A tyrosine on one of the target's helices, met by several residues of a nanobody's CDR2 loop, was the landmark of this site. The target was an SLH domain-containing protein from Spirochaetota, possibly just one domain of it, and the binder was a 122-residue nanobody.

Target sequence: MKKLTVILLLSGFSAVLWGQSNVFLDSFLEKDSADTGTSLLLLAQSLEELPLDAAPEDGYNWALEQDFAKYVETKSVDEPISLGLYYLALLKSYGVKGGLWFNWIGTPRQAVNEAAYMGYLDPSSLFYTRTMTPEEVLSAISYISADNYGGRK

Starting nanobody: EVQLQASGGGFVQPGGSLRLSCAASGSTFSFQAYGWFRQAPGKEREFVSAITPGPRGRSYYADSVKGRFTISRDNSKNTVYLQMNSLRAEDTATYYCAPVFLIPYRGEYDYWGQGTQVTVSS

Predicted complex (target, then binder):
């Protein structure tokens, strides 16, 4: 008990990182919808582009520097992220690092269609403007990062 | 906290079998991918196997273990398993499990915990 608390405080980098991986994700999952900032933060962290102690605003600002920025700049950090925006960000970011075909994916609608084709999305509901749940955001990034890692080996 | 819930290691003769378990805490298990990794003395940690979440799940294996090892998961127990058959001396290592989501993040070996020792010798 006391050692775990001390470790969290003393190793703020490592313990905060693990707290963000488990405790942070638990609190994220309790929300009704996935906010844009946190969703993009998790994406950037999965790619080692932001540290694990970064904040949702850092994820938003990271996305404003990407080639999908024009779809981000019209959104606020706190608003729920749409299916189309998240999968556009996901596929373009992992395409650069994972070798996915994305040069023809320029829109949120195209991203959702490609994700369904690749098996990342259940094709039963592909309305690209609908908002995502935290579970969907976590599942998507966990799936594609594992697929990318396993494919690289 | 570091994920330290890998278990099931032991001593086994060549050709034997072991089943490793990795129990995760928290509510995130069914949404995360998990991987098994191993490290022999004097060697770098290497990928063994991974399994993705969800009903469209996929399993991945290093070439050295394909056909001998099987990864699986049980969401009702928040547990990932590695069934290891036809064990060989070169499978001797400490085995670790971790969520795949964090692995690209520098391979944070300190958060891997102690792992579970598998020793294959006659």
């Amino acid at each position: 008990m006391k050692k775990l608390t001390v470790i969290l405080l003393l190793s703020g980098f490592s313990a905060v990182l693990w707290g963000q991986s488990n405790v942070f994700l638990d609190s994220f999952l309790e929300k009704d919808s996935a906010d844009t900032g946190t969703s993009l933060l998790l994406l950037a962290q999965s790619l080692e582009e932001l540290p694990l102690d970064a904040a949702p605003e850092d994820g938003y600002n990271w996305a404003l520097e990407q080639d999908f920025a024009k779809y981000v700049e019209t959104k606020s950090v706190d608003e729920p992220i749409s299916l189309g925006l998240y999968y556009l960000a996901l596929l373009k970011s992992y395409g650069v690092k994972g070798g996915l075909w994305f040069n023809w994916i320029g829109t949120p609608r195209q991203a959702v269609n490609e994700a369904a084709y690749m098996g990342y999305l259940d094709p039963s509901s592909l309305f690209y403007t609908r908002t995502m749940t935290p579970e969907e955001v976590l599942s998507a990034i966990s799936y594609i990062s594992a697929d990318n890692y396993g494919g690289r080996k | 906290e570091v994920q330290l819930q890998a278990s099931g290691g032991g001593f086994v003769q060549p050709g034997g079998s072991l089943r490793l378990s990795c129990a995760a805490s928290g509510s995130t298990f069914s949404f995360q991918a998990y991987g098994w990794f191993r490290q022999a003395p004097g060697k770098e940690r290497e990928f063994v196997s991974a399994i993705t979440p969800g009903p469209r799940g996929r399993s991945y294996y290093a070439d050295s273990v394909k056909g001998r090892f099987t990864i699986s998961r049980d969401n009702s127990k928040n547990t990932v398993y590695l069934q290891m058959n036809s064990l060989r001396a070169e499978d001797t290592a400490t085995y670790y499990c971790a969520p795949v989501f964090l692995i690209p993040y520098r391979g944070e070996y300190d958060y891997w915990g102690q792992g579970t020792q598998v020793t294959v010798s006659s």

All structures and binding effects described here came from computation, and none was measured. Residues are numbered sequentially along each chain, without an antibody numbering scheme.

That tyrosine was the target's Y143. At the start, the binder's CDR1 lay against target L25, L29 and L138, its CDR3 reached across L42, S46 and L52, and its framework F37 and F47 met target Y149. Each round made one edit to the reference, meaning the best design up to that point.

## Round 1: P104N

When P104N was modeled, the complex was about as stable as before. The binder's P104, in CDR3, had rested against target E48. Asparagine kept that contact, touched target S46 and hydrogen-bonded to its backbone. A new hydrogen bond need not bring a gain, since polar groups give up water to form it. The starting design remained the reference.

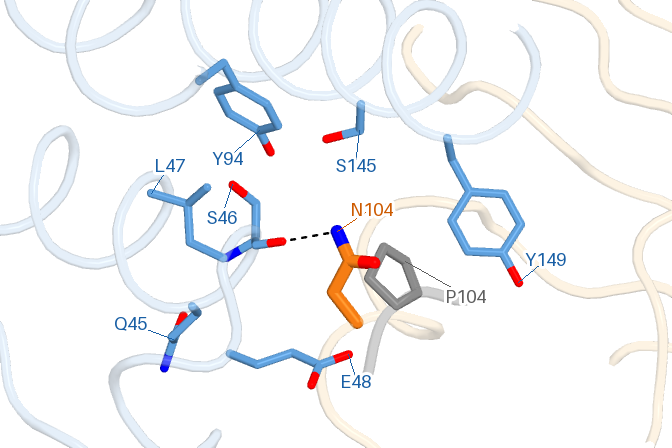
P104N near target S46 and E48, with the old side chain in gray, the new one in orange and target residues in blue. Each close-up shows one of several predicted models, with close polar atoms joined by dashes; some don't hold up in repeat predictions, and the text doesn't count them.

## Round 2: F31R

For predicted binding, F31R was highly detrimental. The binder's F31, in CDR1, had lain against target L29, E135 and L138. Arginine might seem a natural partner for the glutamate, but the variant could not be placed reliably on the target. The two leucines probably suited a nonpolar ring better than a charged group. The edit was dropped.

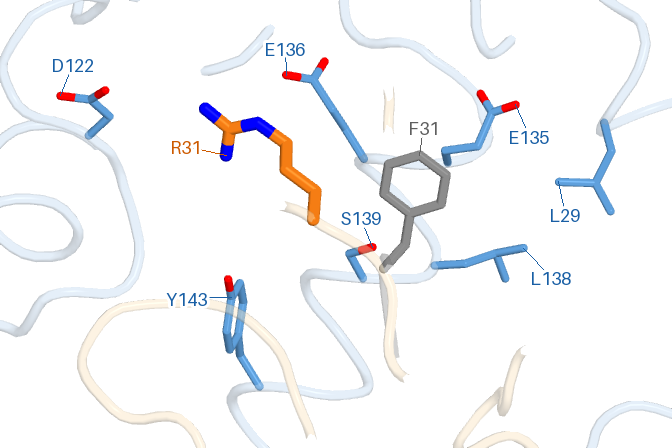
F31R with target L29, E135, L138 and S139.

## Round 3: R58Y

With R58Y, predicted binding suffered badly. The binder's R58, in CDR2, had formed a salt bridge with target D147, hydrogen-bonded to the backbone of M118, and both packed against and hydrogen-bonded to Y143. No trustworthy arrangement emerged with tyrosine, which lacks the charge and the multiple hydrogen-bond donors that this network presumably needed. R58 stayed.

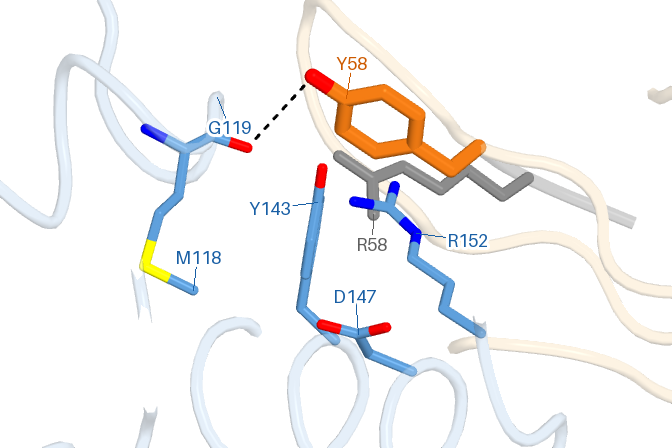
R58Y among target M118, Y143 and D147.

## Round 4: T52V

Engineered into the reference, T52V greatly loosened predicted binding. The binder's T52, in CDR2, had sat against target Y143, and the valine variant had no dependable position on the target. Valine is nearly the same shape, so packing alone did not explain the loss. The threonine hydroxyl may have helped organize the loop, and T52 was retained.

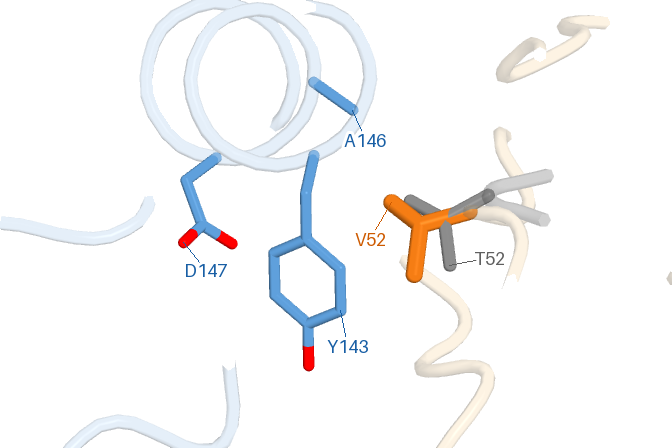
T52V beside target Y143, A146 and D147.

## Round 5: L102Q

Modeling L102Q gave a destabilized complex. The binder's L102, in CDR3, had made a leucine-to-leucine contact with target L52. With glutamine, the way the two proteins met became uncertain. A polar amide was plausibly a poor partner for that greasy side chain, and the edit was discarded.

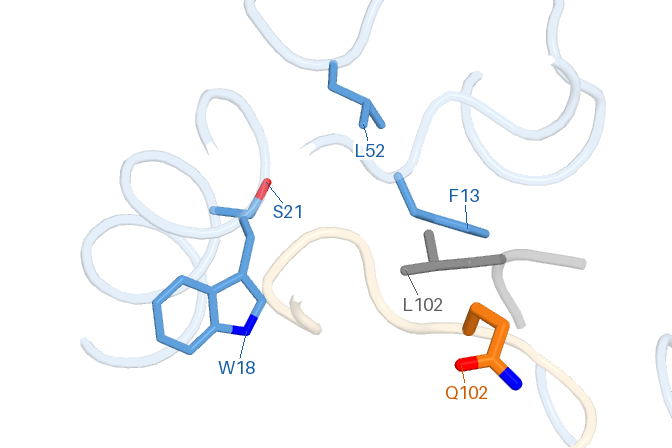
L102Q near target W18 and L52.

## Round 6: F101P

As far as binding the target went, F101P was predicted to be beneficial. The binder's F101, in CDR3, had touched target L42, S46 and I141. Proline gave up L42, kept the other two and added S142 and S145.

The nanobody also shifted. Its A33 and V100 gained backbone hydrogen bonds to target S142, and V100 reached target Y149, while binder P53 lost contact with S142 and binder Y111 left target W18. A smaller, more rigid residue may have let the loops settle against the helix. This variant became the reference.

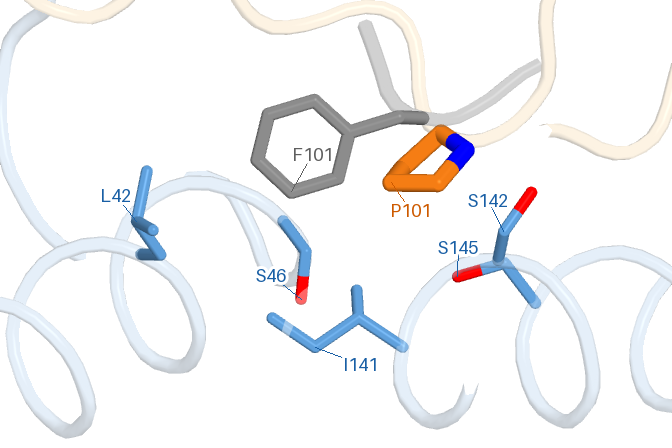
F101P with target L42, S46, I141, S142 and S145.

## Round 7: Y105I

Predicted binding was essentially unaffected by Y105I. The binder's Y105, in CDR3, had leaned on target L52, whereas isoleucine met target L42, trading one nonpolar contact for another. Elsewhere, binder R56 touched target G119 but lost L121 and a hydrogen bond to the Y120 backbone, and binder K66 came near the like-charged target K153. The changes apparently balanced, and the reference stood.

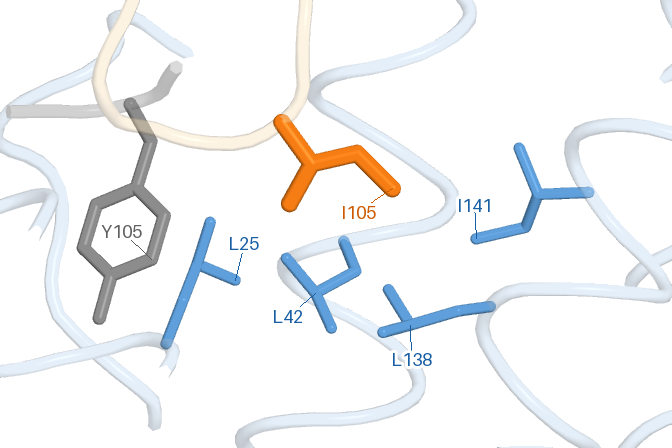
Y105I near target L25, L42, L138 and I141, with the old binder laid onto the new pose.

## Round 8: Y105D

Introduced into the reference, Y105D weakened predicted binding. Where the binder's tyrosine had packed against target L52, aspartate only grazed it. The nanobody moved, and its R56 lost contact with target L121 and hydrogen bonds to the backbones of G119 and Y120. A short, charged side chain probably could not supply the nonpolar contact that tyrosine and isoleucine had offered. The edit was set aside.

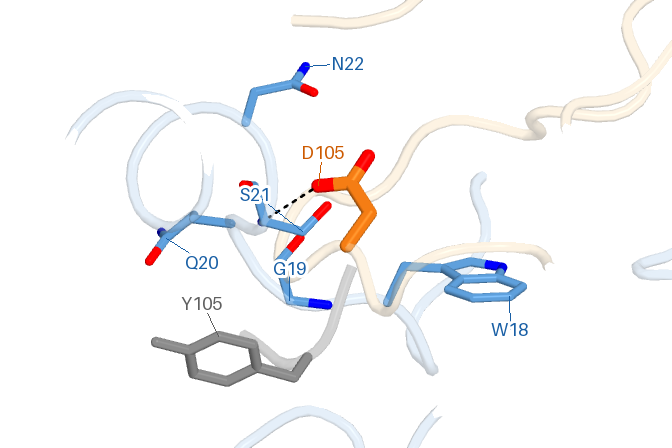
Y105D near target W18, S21 and N22, with the old binder laid onto the new pose.

## Round 9: R58Y

When R58Y was modeled on the reference carrying F101P, the complex was strongly destabilized. The binder's arginine had still been linking target M118, Y143 and D147, and tyrosine again left no credible bound structure. The same result in two backgrounds strengthened the inference that this network anchored CDR2, and R58 was kept.

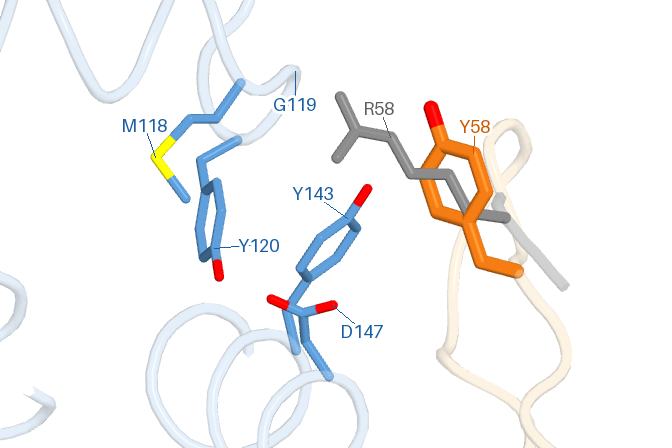
R58Y with target M118, G119, Y120, Y143 and D147.

## Round 10: F31N

In terms of predicted binding, F31N was detrimental. In this reference, the binder's F31 packed against target E135. The asparagine variant shifted, lost that packing and made a backbone hydrogen bond to target S139, evidently too little to compensate. Together with F31R, this suggested that the position preferred a broad nonpolar surface to a polar or charged group. The reference was unchanged.

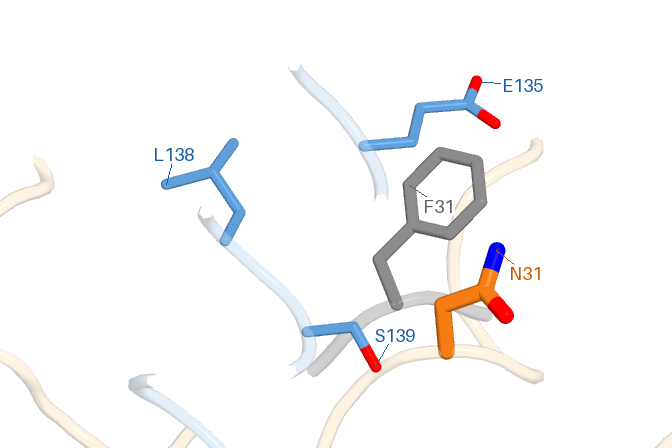
F31N beside target E135, L138 and S139.

## Round 11: Q32L

With Q32L, predicted binding improved. The binder's Q32, in CDR1, had only brushed target S142, whereas leucine packed against target L138. As the nanobody repositioned, its F31 gained a backbone hydrogen bond to target S139, although its R56 lost one to the backbone of target Y120. Replacing a loosely engaged amide with a hydrophobic partner for L138 was the likely benefit. Q32L joined F101P in the reference.

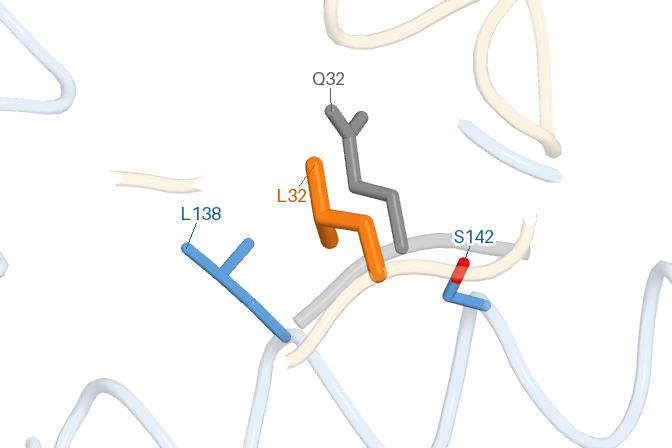
Q32L with target L138 and S142.

## Round 12: Y105F

Built into the reference, Y105F tightened predicted binding. The binder's Y105 had by now come to rest on target L25. Phenylalanine instead lay against target L138 and S142, and binder L32 also gained contact with S142.

Removing the hydroxyl probably made the ring easier to bury beside L138. That reading fitted the earlier variants here, although they had a different background: nonpolar isoleucine was tolerated and charged aspartate was unfavorable. Y105F was carried forward.

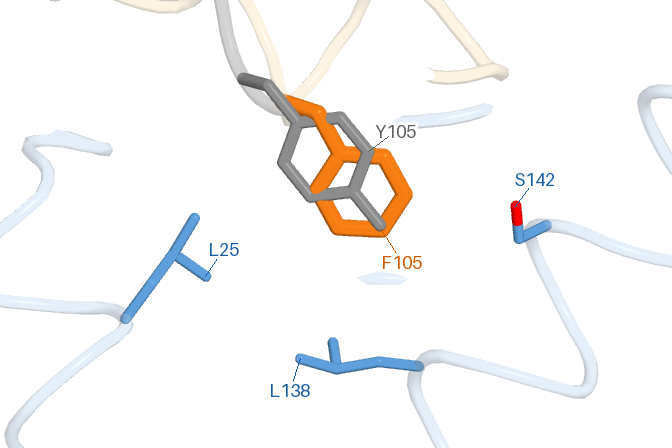
Y105F among target L25, L138 and S142.

## Round 13: Y109R

When Y109R was modeled, the stability of the complex hardly changed. Neither tyrosine nor arginine at this binder CDR3 position kept up a contact with the target, so the added charge apparently found no lasting partner. The edit was not adopted.

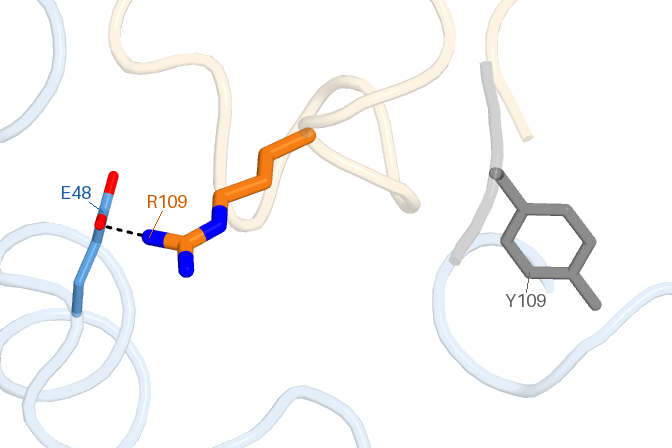
Y109R and target E48, with the old binder laid onto the new pose.

## Round 14: P101A

For binding the target, P101A was predicted to be severely detrimental. The binder's P101 had fitted against target S46, I141 and S145, while alanine touched only S142. The nanobody shifted: its V100 lost the backbone hydrogen bond to target S142, its I103 left target E48, and its F105 left target L138.

Small size alone therefore seemed not to explain proline's advantage over phenylalanine. Its ring probably both filled the space and held CDR3 in shape. P101 stayed.

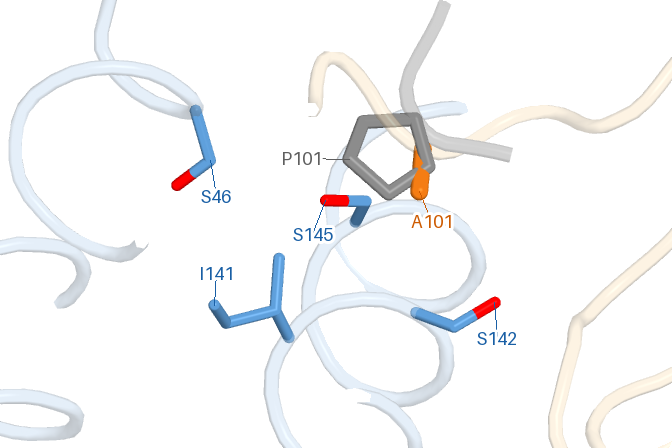
P101A with target S46, I141, S142 and S145.

## Round 15: A33P

Predicted binding suffered greatly with A33P. The binder's A33, in CDR1, had packed against target S142 and hydrogen-bonded to it through the backbone. The proline variant yielded no convincing placement. Proline has no backbone NH and restricts the chain's angles, either of which could have disrupted this close approach. Alanine was retained.

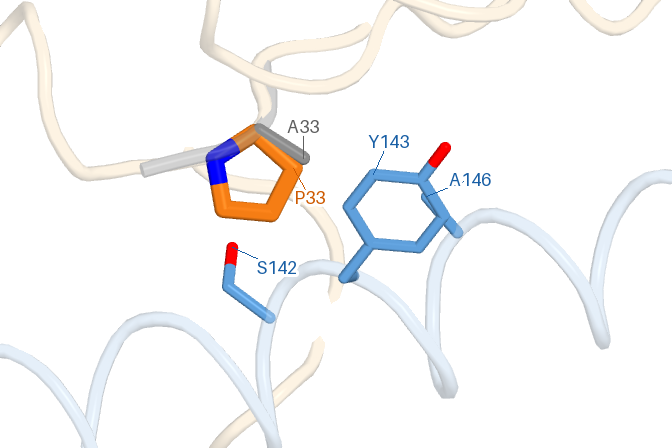
A33P near target S142, Y143 and A146, with the variant laid onto the earlier design's pose.

## Round 16: Y111S

Engineered into the reference, Y111S preserved predicted binding. The binder's Y111, in CDR3, had touched target W18 at the start but no longer made a persistent contact, and serine made none either. There was seemingly little to lose at this position, and the reference stood.

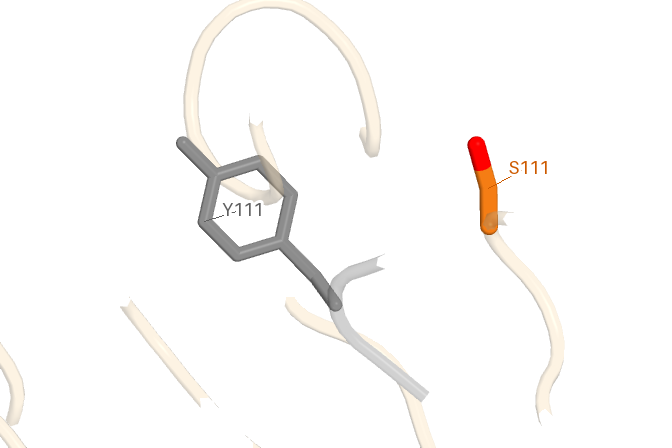
Y111S, with the old binder laid onto the new pose and no target residue close enough to be drawn.

## What the predictions favored

The best design overall was the one from round 12, carrying Q32L/F101P/Y105F. It was predicted to bind far better than the starting nanobody, and its interface was modeled with confidence.

Final nanobody: EVQLQASGGGFVQPGGSLRLSCAASGSTFSFLAYGWFRQAPGKEREFVSAITPGPRGRSYYADSVKGRFTISRDNSKNTVYLQMNSLRAEDTATYYCAPVPLIPFRGEYDYWGQGTQVTVSS

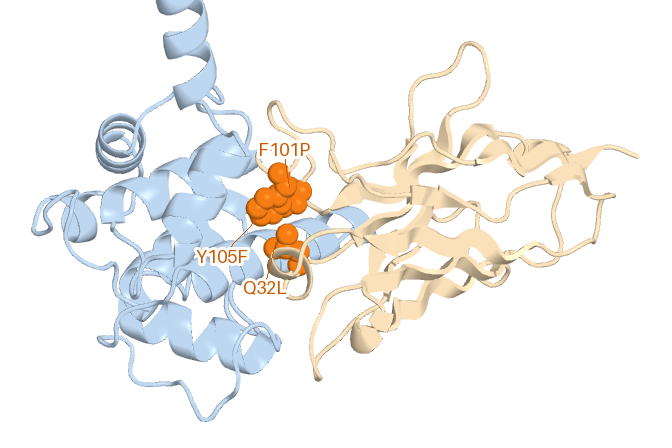
The whole final complex, with the target in pale blue, the binder in pale orange and the side chains that differ from the start as orange spheres.

The predictions favored a binder that followed the target helix from E135 to G150. Around target L138, they preferred nonpolar side chains, supplied by binder F31, L32 and F105. At target S142, they favored a close approach with backbone hydrogen bonds from binder A33 and V100, supported by a compact, rigid P101 against target S46, I141 and S145.

Around target Y143 and D147, the preferred chemistry was more polar: threonine at binder position 52, and at 58 an arginine providing a salt bridge and hydrogen bonds. Binder R56 and Y60 added hydrogen bonds nearby, and binder F37 and F47 covered target Y149, though these four were never varied.

The changes to avoid, on these predictions, were polar or charged replacements at binder positions 31 and 102, aspartate at 105, proline at 33, alanine at 101, valine at 52 and tyrosine at 58. Binder positions 104, 109 and 111 each tolerated the one substitution tried, without a clear gain.